A tryptophan lay in a loop at the centre of this binding site, with an aspartate and several hydrophobic side chains close behind it in the sequence. The site belonged to a GIY-YIG domain-containing protein from the bacterial candidate phyla, and the binder was an antibody Fv. All structures and binding effects described here were computed, and none was measured.

Target sequence: MLPFLQFLCQAYFGIRGNQRMIIADYNFEGPWSLDQIFNDVPGIYVIYTSQKWLDVGETDKLGQRLNGENHERKSQWILNSNRLPISIAFLQVDNIALRLVVESRLRQVLSPVCGEK

Starting binder: VH: EVKLVESGGGLVKPGGSLKLSCTASGIELLYYLMSWVRQIPEKRLEWVASINQLGITDYPDSVKGRFTISRDNVRNILYLQMSSLRSEDTALYYCARLYRKNYWGQGTLVTVSS VL: DIVMTQAAFSNPVTLGTSASISCRSTKSLVTTSPGSALYWYLQKPGQSPQLLIYQGNKLNSGVPDRFSSSGSGTDFTLRISRVEAEDVGVYYCAQLMGNSPTFGGGTKLEIK

Structure prediction before any mutation:
Amino acid sequence: MLPFLQFLCQAYFGIRGNQRMIIADYNFEGPWSLDQIFNDVPGIYVIYTSQKWLDVGETDKLGQRLNGENHERKSQWILNSNRLPISIAFLQVDNIALRLVVESRLRQVLSPVCGEK
Amino acid sequence: EVKLVESGGGLVKPGGSLKLSCTASGIELLYYLMSWVRQIPEKRLEWVASINQLGITDYPDSVKGRFTISRDNVRNILYLQMSSLRSEDTALYYCARLYRKNYWGQGTLVTVSS
Amino acid sequence: DIVMTQAAFSNPVTLGTSASISCRSTKSLVTTSPGSALYWYLQKPGQSPQLLIYQGNKLNSGVPDRFSSSGSGTDFTLRISRVEAEDVGVYYCAQLMGNSPTFGGGTKLEIK
């Protein structure tokens, strides 16, 4: 609990996101809700509640990854949320090699409960 | 499927108060940014309140300090507490989810009689 | 606040032809970060608004592909090819960028 709250407490939260927030020493933007529509930008996304890291992933096209009509990913996040609010954070990383390194570090540090391990 | 049903509108005198409710089914409000949008009888839509999944709220200057949005996540109800009502607040008030999975209720009419 | 401006009426159109509805914002709605800028809504007579276009040019589920939106920066156009009687209503542009959503004044689609 404390390490998780420490990460989130370093960020200012606006109603729609578009704020900078620190997650595992990276300066993410967020928080957004599950229905946020994203542009296709490359980077790393983190899905979380106040008590859990739900998922970490990388993508070269954020919109295609998160805007899609496939509900399976979002259903898994909801099932594991314990009815706590779910937030999305994003870090734009244009370089694919750097994205993979950052994603790997985040998965190791955060140990998310959903997604590939 | 998803339904948003507003209630609590009515006739109120200037300076009065009114609390609107929006009962949701087919959607769990706790996950989403929810809004109240009002429509003045001659077509204008005006955003008046939002609450995000973390409970953070925002309002335009025209209603800030007078209106309060809140949400009961257990009962799945969105509220708008209105106080110090003015004739300019006369409108049809919609409960809405504005983004991609877009839903609007049918609205509840608030009339502030001068 | 970002002001969205629309003309109150479109040029009247014949069924089966194209219509265009313009919208202008006082601030650029282009963004490189996550977050959508421009939305289009249709309010048919006696109904609540419904979303047509999100994120500038993406069709909402169930919206026919004869609807499209184009534009950049501060100037946007909704096009309706092959206008049908069911397209009658008021079209609103909106920006959902930042913390304060704002709507245009609406443009009524008129059929000859």

Numbering ran sequentially along each chain, without an antibody numbering scheme. The prefixes H: and L: mark the binder's heavy and light chains, and residues with no prefix belong to the target. In the starting model, the heavy chain lay against the loop around W32 and the stretch from I78 to S87, while the light chain met I37 to N39. Each round altered the running best, initially the starting design, and was judged against it.

## Round 1: H:Q53

The variant with Q to I at heavy position 53 was predicted to bind the target far worse. In CDR-H2, H:Q53 had hydrogen-bonded to S87 and the backbone of W32 while packing against S33 and P85. With isoleucine, no reliable binding pose emerged. Its branched hydrocarbon side chain cannot form hydrogen bonds, so it probably left polar groups on the target without a partner. The glutamine stayed.

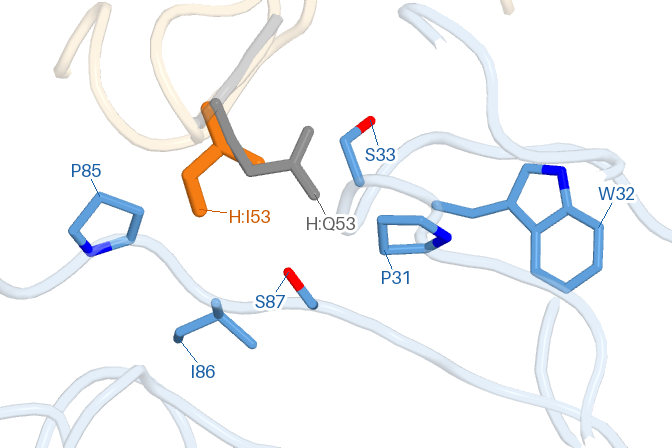
Q to I at heavy position 53, overlaid on the earlier design's pose near W32, S33, P85 and S87, with the old side chain gray, the new one orange and target residues blue. These views use one predicted model apiece and draw its polar contacts as dashes; the discussion ignores those that don't recur across predictions.

## Round 2: H:R97

The predicted effect of R to P at heavy position 97 was a large reduction in binding. H:R97, in CDR-H3, had rested against D35 and formed a salt bridge with it, whereas the proline variant could not be placed with confidence. Proline offers a carboxylate no hydrogen-bond donor and also constrains the backbone, and either property could have been responsible. The replacement was dropped.

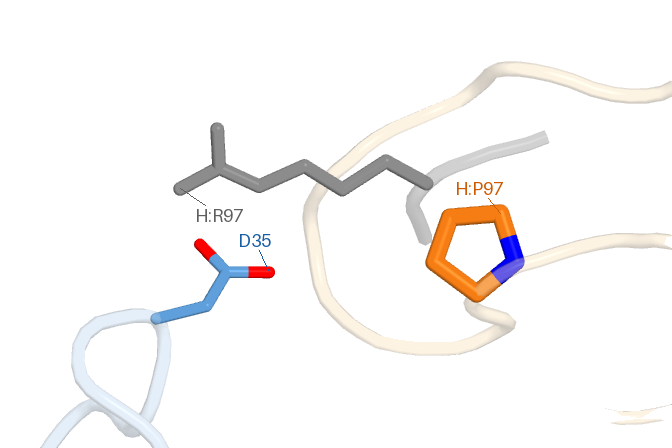
R to P at heavy position 97, shown with the target's D35.

## Round 3: H:E28

In CDR-H1, E to D at heavy position 28 strengthened predicted binding. Both acids formed a salt bridge with R83, so the contacts did not explain the gain. Aspartate is shorter by a methylene group and has less freedom to lose on binding, which may have helped. The H:D28 design became the running best.

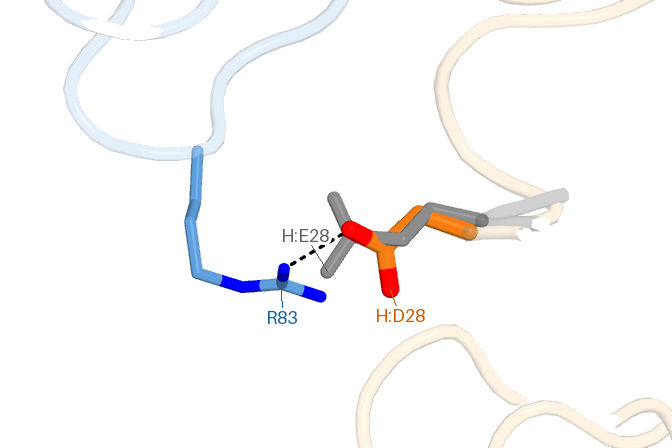
E to D at heavy position 28, shown with the target's R83.

## Round 4: H:L30 and H:Y32

A variant combining L to F at heavy position 30 with Y to H at heavy position 32 was expected to bind far worse. Of these CDR-H1 residues, H:L30 had packed against R83, L84 and P85, and H:Y32 against L34 and D35. The double variant had no dependable pose. One side chain had grown while the other became smaller and more polar, and this round alone could not separate their effects. Neither was kept.

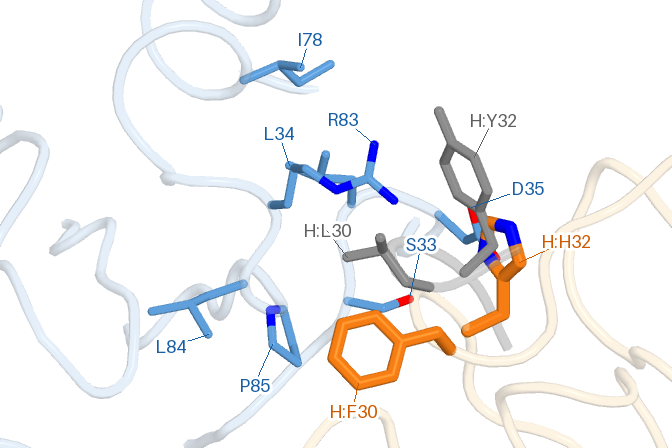
L to F at heavy position 30 and Y to H at heavy position 32, near L34, D35, R83, L84 and P85.

## Round 5: H:L30

The computed effect of L to F at heavy position 30, made alone, was a large loss of binding. Leucine's fit against R83 to P85 again gave way to an uncertain pose. Both side chains are hydrophobic, so the likely difficulty was the size and rigidity of the ring. Phenylalanine was thus enough to produce a loss like that of round 4, leaving the effect of H:H32 unknown. H:L30 was retained.

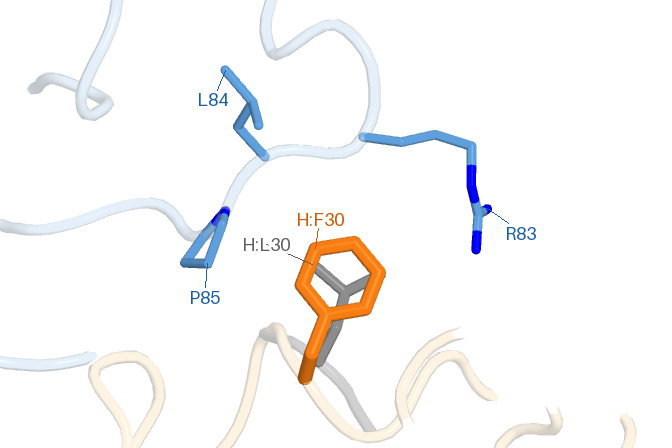
L to F at heavy position 30, beside R83, L84 and P85.

## Round 6: H:Y32

Also in CDR-H1, Y to D at heavy position 32 greatly weakened modelled binding. The tyrosine had covered L34 and D35, and the aspartate variant found no convincing pose. The replacement removed a broad packing surface and would have set a negative charge near the target's own aspartate, both plausible causes of the loss. The running best kept its tyrosine.

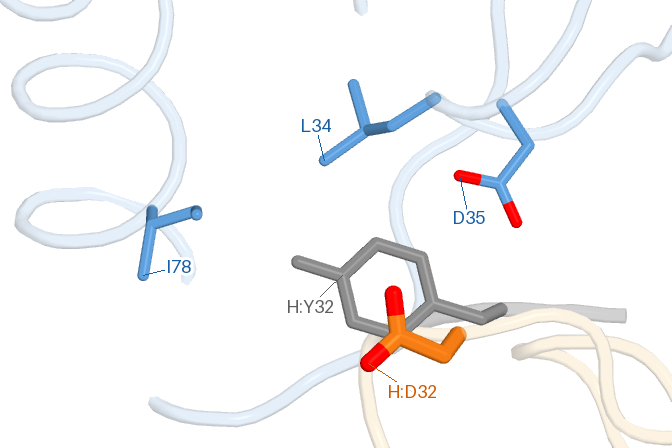
Y to D at heavy position 32, overlaid on the earlier design's pose near L34, D35 and I78.

## Round 7: H:R97

The variant with R to H at heavy position 97 was predicted to bind about as well as the running best. Arginine's salt bridge with D35 gave way to a hydrogen bond and packing with the same residue. Elsewhere, H:Y31 gained contact with L34, L:P34 with F90 and L:Y39 with I37, while H:L30 lost L84 and L:T32 lost its backbone hydrogen bond to N39.

Set beside the proline result, this suggested that a polar partner for D35 could serve without a full salt bridge. Histidine brought no net gain, and arginine remained.

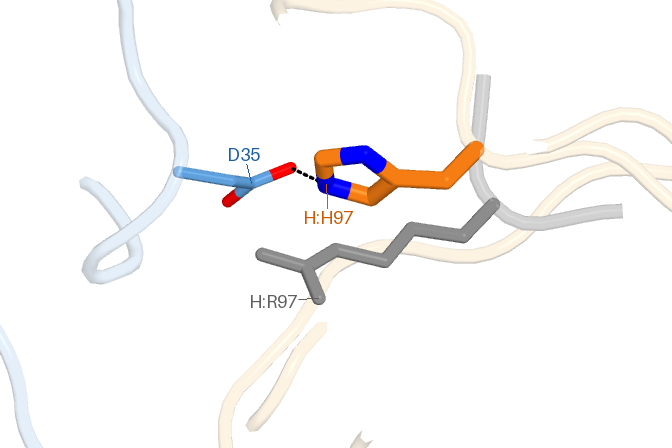
R to H at heavy position 97, shown with the target's D35.

## Round 8: H:Q53 and L:S36

The joint effect of Q to L at heavy position 53 and S to Y at light position 36 was a steep fall in predicted binding. H:Q53 had been hydrogen-bonded to W32 and S87, whereas L:S36, in CDR-L1, had only grazed N39. No trustworthy pose was obtained. Leucine lacked the same polar groups as isoleucine in round 1, but the bulky tyrosine might also have interfered, so neither replacement could be singled out. Both were discarded.

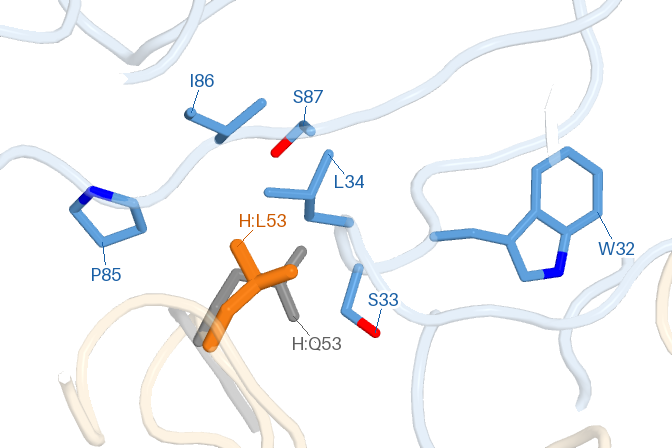
Q to L at heavy position 53, near W32, S33, P85 and S87.

## Round 9: L:P34

In CDR-L1, P to L at light position 34 improved computed binding. Leucine packed against W32, Q36 and F38, as proline had. The backbone-to-backbone hydrogen bond with N39 moved from this position to the neighbouring L:S33, and H:Y31 gained contact with L34 of the target.

Leucine may have fitted the two aromatic residues more closely, or the removal of proline may have let the loop settle differently. L:L34 joined H:D28 in the running best.

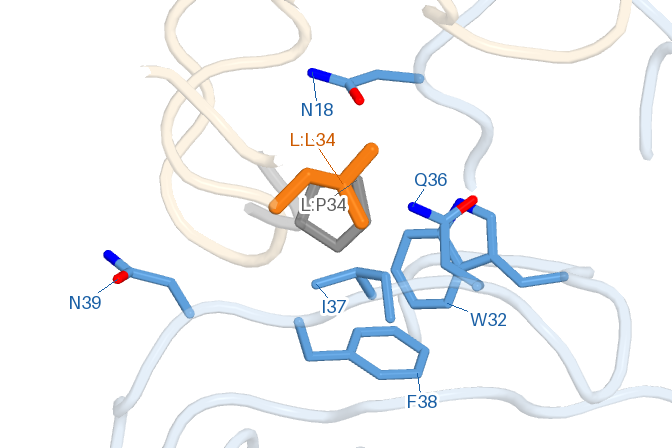
P to L at light position 34, among W32, Q36, F38 and N39.

## Round 10: L:Y54

The variant with Y to I at light position 54 was expected to bind about equally well. Both versions of this framework residue packed against I37, and H:R100 picked up a contact with N67. An aliphatic side chain apparently served this hydrophobic contact as well as an aromatic one. The replacement was not carried forward.

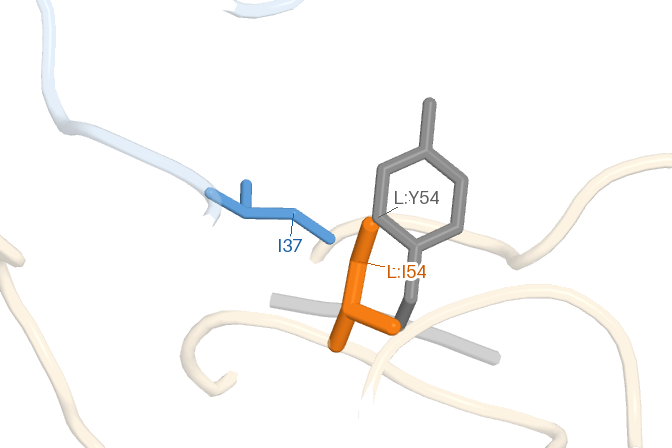
Y to I at light position 54, next to the target's I37.

## Round 11: L:N99

The modelled effect of N to G at light position 99 was neutral. L:N99, in CDR-L3, had packed against I15, while glycine made no lasting contact with the target. Since the whole side chain could go without evident cost, that contact probably contributed little. The running best was unchanged.

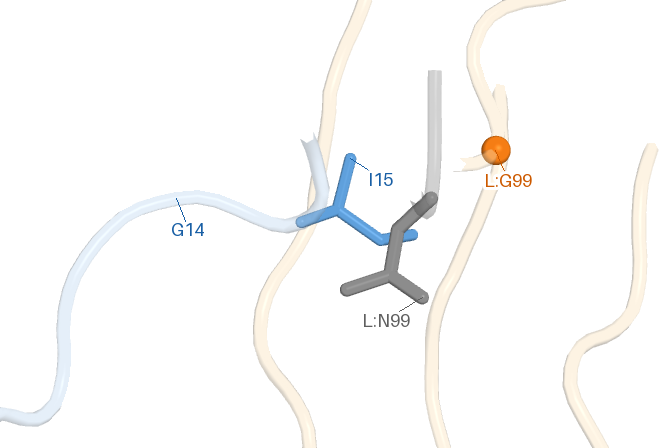
N to G at light position 99, near G14 and I15.

## Round 12: H:Q53

In CDR-H2, Q to H at heavy position 53 strengthened predicted binding. In the running best, glutamine had packed against S33 and P85 and hydrogen-bonded only to S87. Histidine kept these contacts, added packing against W32 and S87, and formed hydrogen bonds to the backbones of W32 and I86.

Imidazole combines a flat packing surface with nitrogens that can donate or accept hydrogen bonds. Together with the isoleucine and leucine variants, this suggested that added packing paid here when polar bonding was preserved. H:H53 entered the running best.

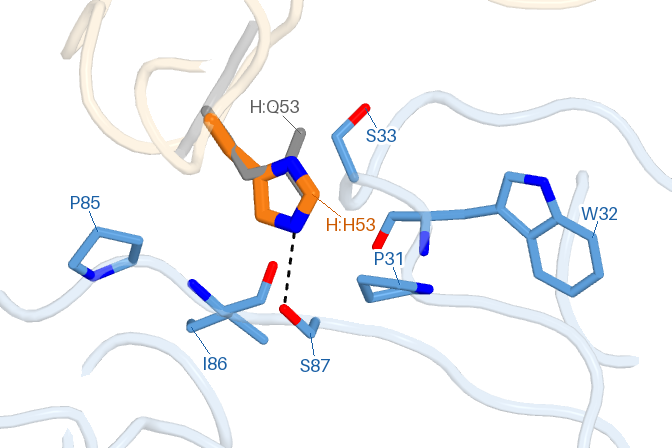
Q to H at heavy position 53, surrounded by W32, S33, P85, I86 and S87.

## Round 13: L:G35

The variant with G to T at light position 35 was computed to bind worse. This CDR-L1 glycine had made only marginal contact with N39. Threonine packed against F38 and formed a backbone hydrogen bond to N39, but L:T32 lost its own bond to N39 and H:D58 lost contact with I15.

Glycine permits backbone angles that a branched residue resists, so the new contacts may have come at the expense of the loop's shape. L:G35 was kept.

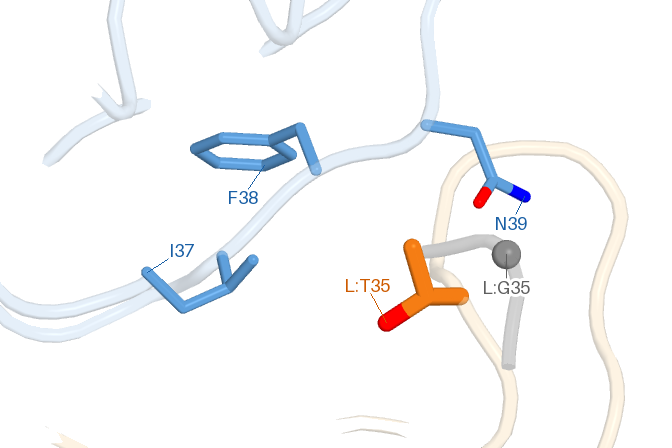
G to T at light position 35, beside I37, F38 and N39.

## Round 14: H:D28

The effect of D to L at heavy position 28 on predicted binding was neutral. The salt bridge with R83 disappeared, and leucine packed against that arginine instead, perhaps along its hydrocarbon stem. Aspartate had outperformed glutamate and was now matched by an uncharged residue of similar length, so fit may have mattered more than charge. H:D28 stayed.

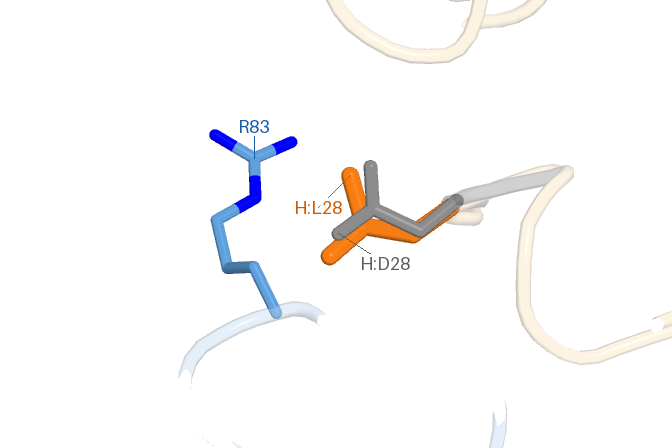
D to L at heavy position 28, shown with the target's R83.

## Round 15: H:K101 and L:S33

In CDR-H3 and CDR-L1 respectively, K to R at heavy position 101 and S to T at light position 33 together strengthened modelled binding. H:K101 had packed against E69, whereas arginine only brushed N67, G68 and E69. L:T33 preserved serine's hydrogen bond to E29 and its backbone pairing with N39, and added packing against E29, W32, F38 and F90. H:D58 lost contact with I15.

Threonine's extra methyl group offered a plausible source of the gain, but neither replacement was tested alone, so the credit belonged to the pair. Both were carried forward.

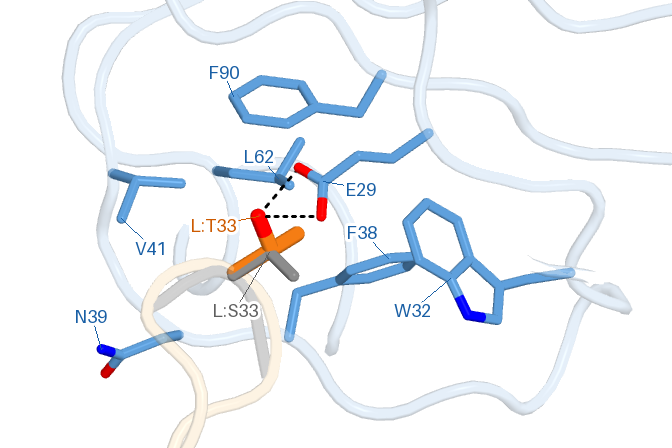
S to T at light position 33, among E29, W32, F38, N39 and F90.

## What the target favored

The design from round 15 was the best overall, carrying H:D28, H:H53, H:R101, L:T33 and L:L34. It was predicted to bind far better than the starting design, with a confidently modelled interface.

Final binder: VH: EVKLVESGGGLVKPGGSLKLSCTASGIDLLYYLMSWVRQIPEKRLEWVASINHLGITDYPDSVKGRFTISRDNVRNILYLQMSSLRSEDTALYYCARLYRRNYWGQGTLVTVSS VL: DIVMTQAAFSNPVTLGTSASISCRSTKSLVTTTLGSALYWYLQKPGQSPQLLIYQGNKLNSGVPDRFSSSGSGTDFTLRISRVEAEDVGVYYCAQLMGNSPTFGGGTKLEIK

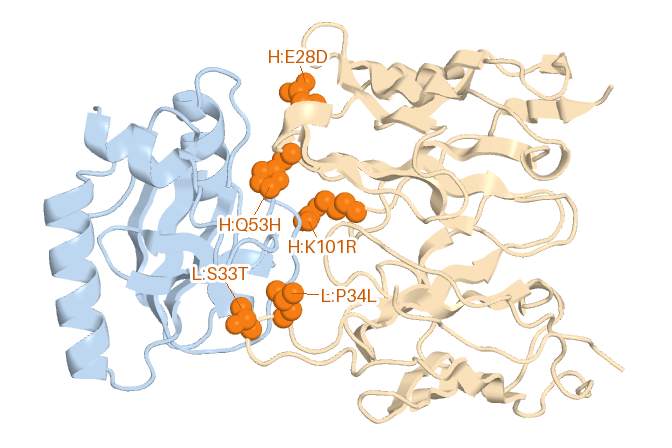
The whole final complex, with the target pale blue, the binder pale orange and the side chains that differ from the start as orange spheres.

On the heavy chain, the predictions favored a side chain at position 53 that both packed and hydrogen-bonded between W32 and S87, with histidine the best tried. They favored leucine at 30 against R83 to P85, and tyrosine at 32 and a hydrogen-bond donor at 97 beside D35. Aspartate or leucine at 28 suited R83. H:Y31 also packed against L34, I78 and I86, although it was never varied.

On the light chain, they favored leucine at 34 against W32 and F38, glycine at 35, and backbone hydrogen bonds from CDR-L1 to N39. Threonine at 33, bonded to E29, was supported only in combination with H:R101. Positions 54 and 99 tolerated the replacements tried, and contact with I15 appeared dispensable.

The predictions argued against a purely hydrocarbon side chain at heavy position 53, phenylalanine at 30, an acid at 32 and proline at 97, and against threonine in place of the glycine at light position 35.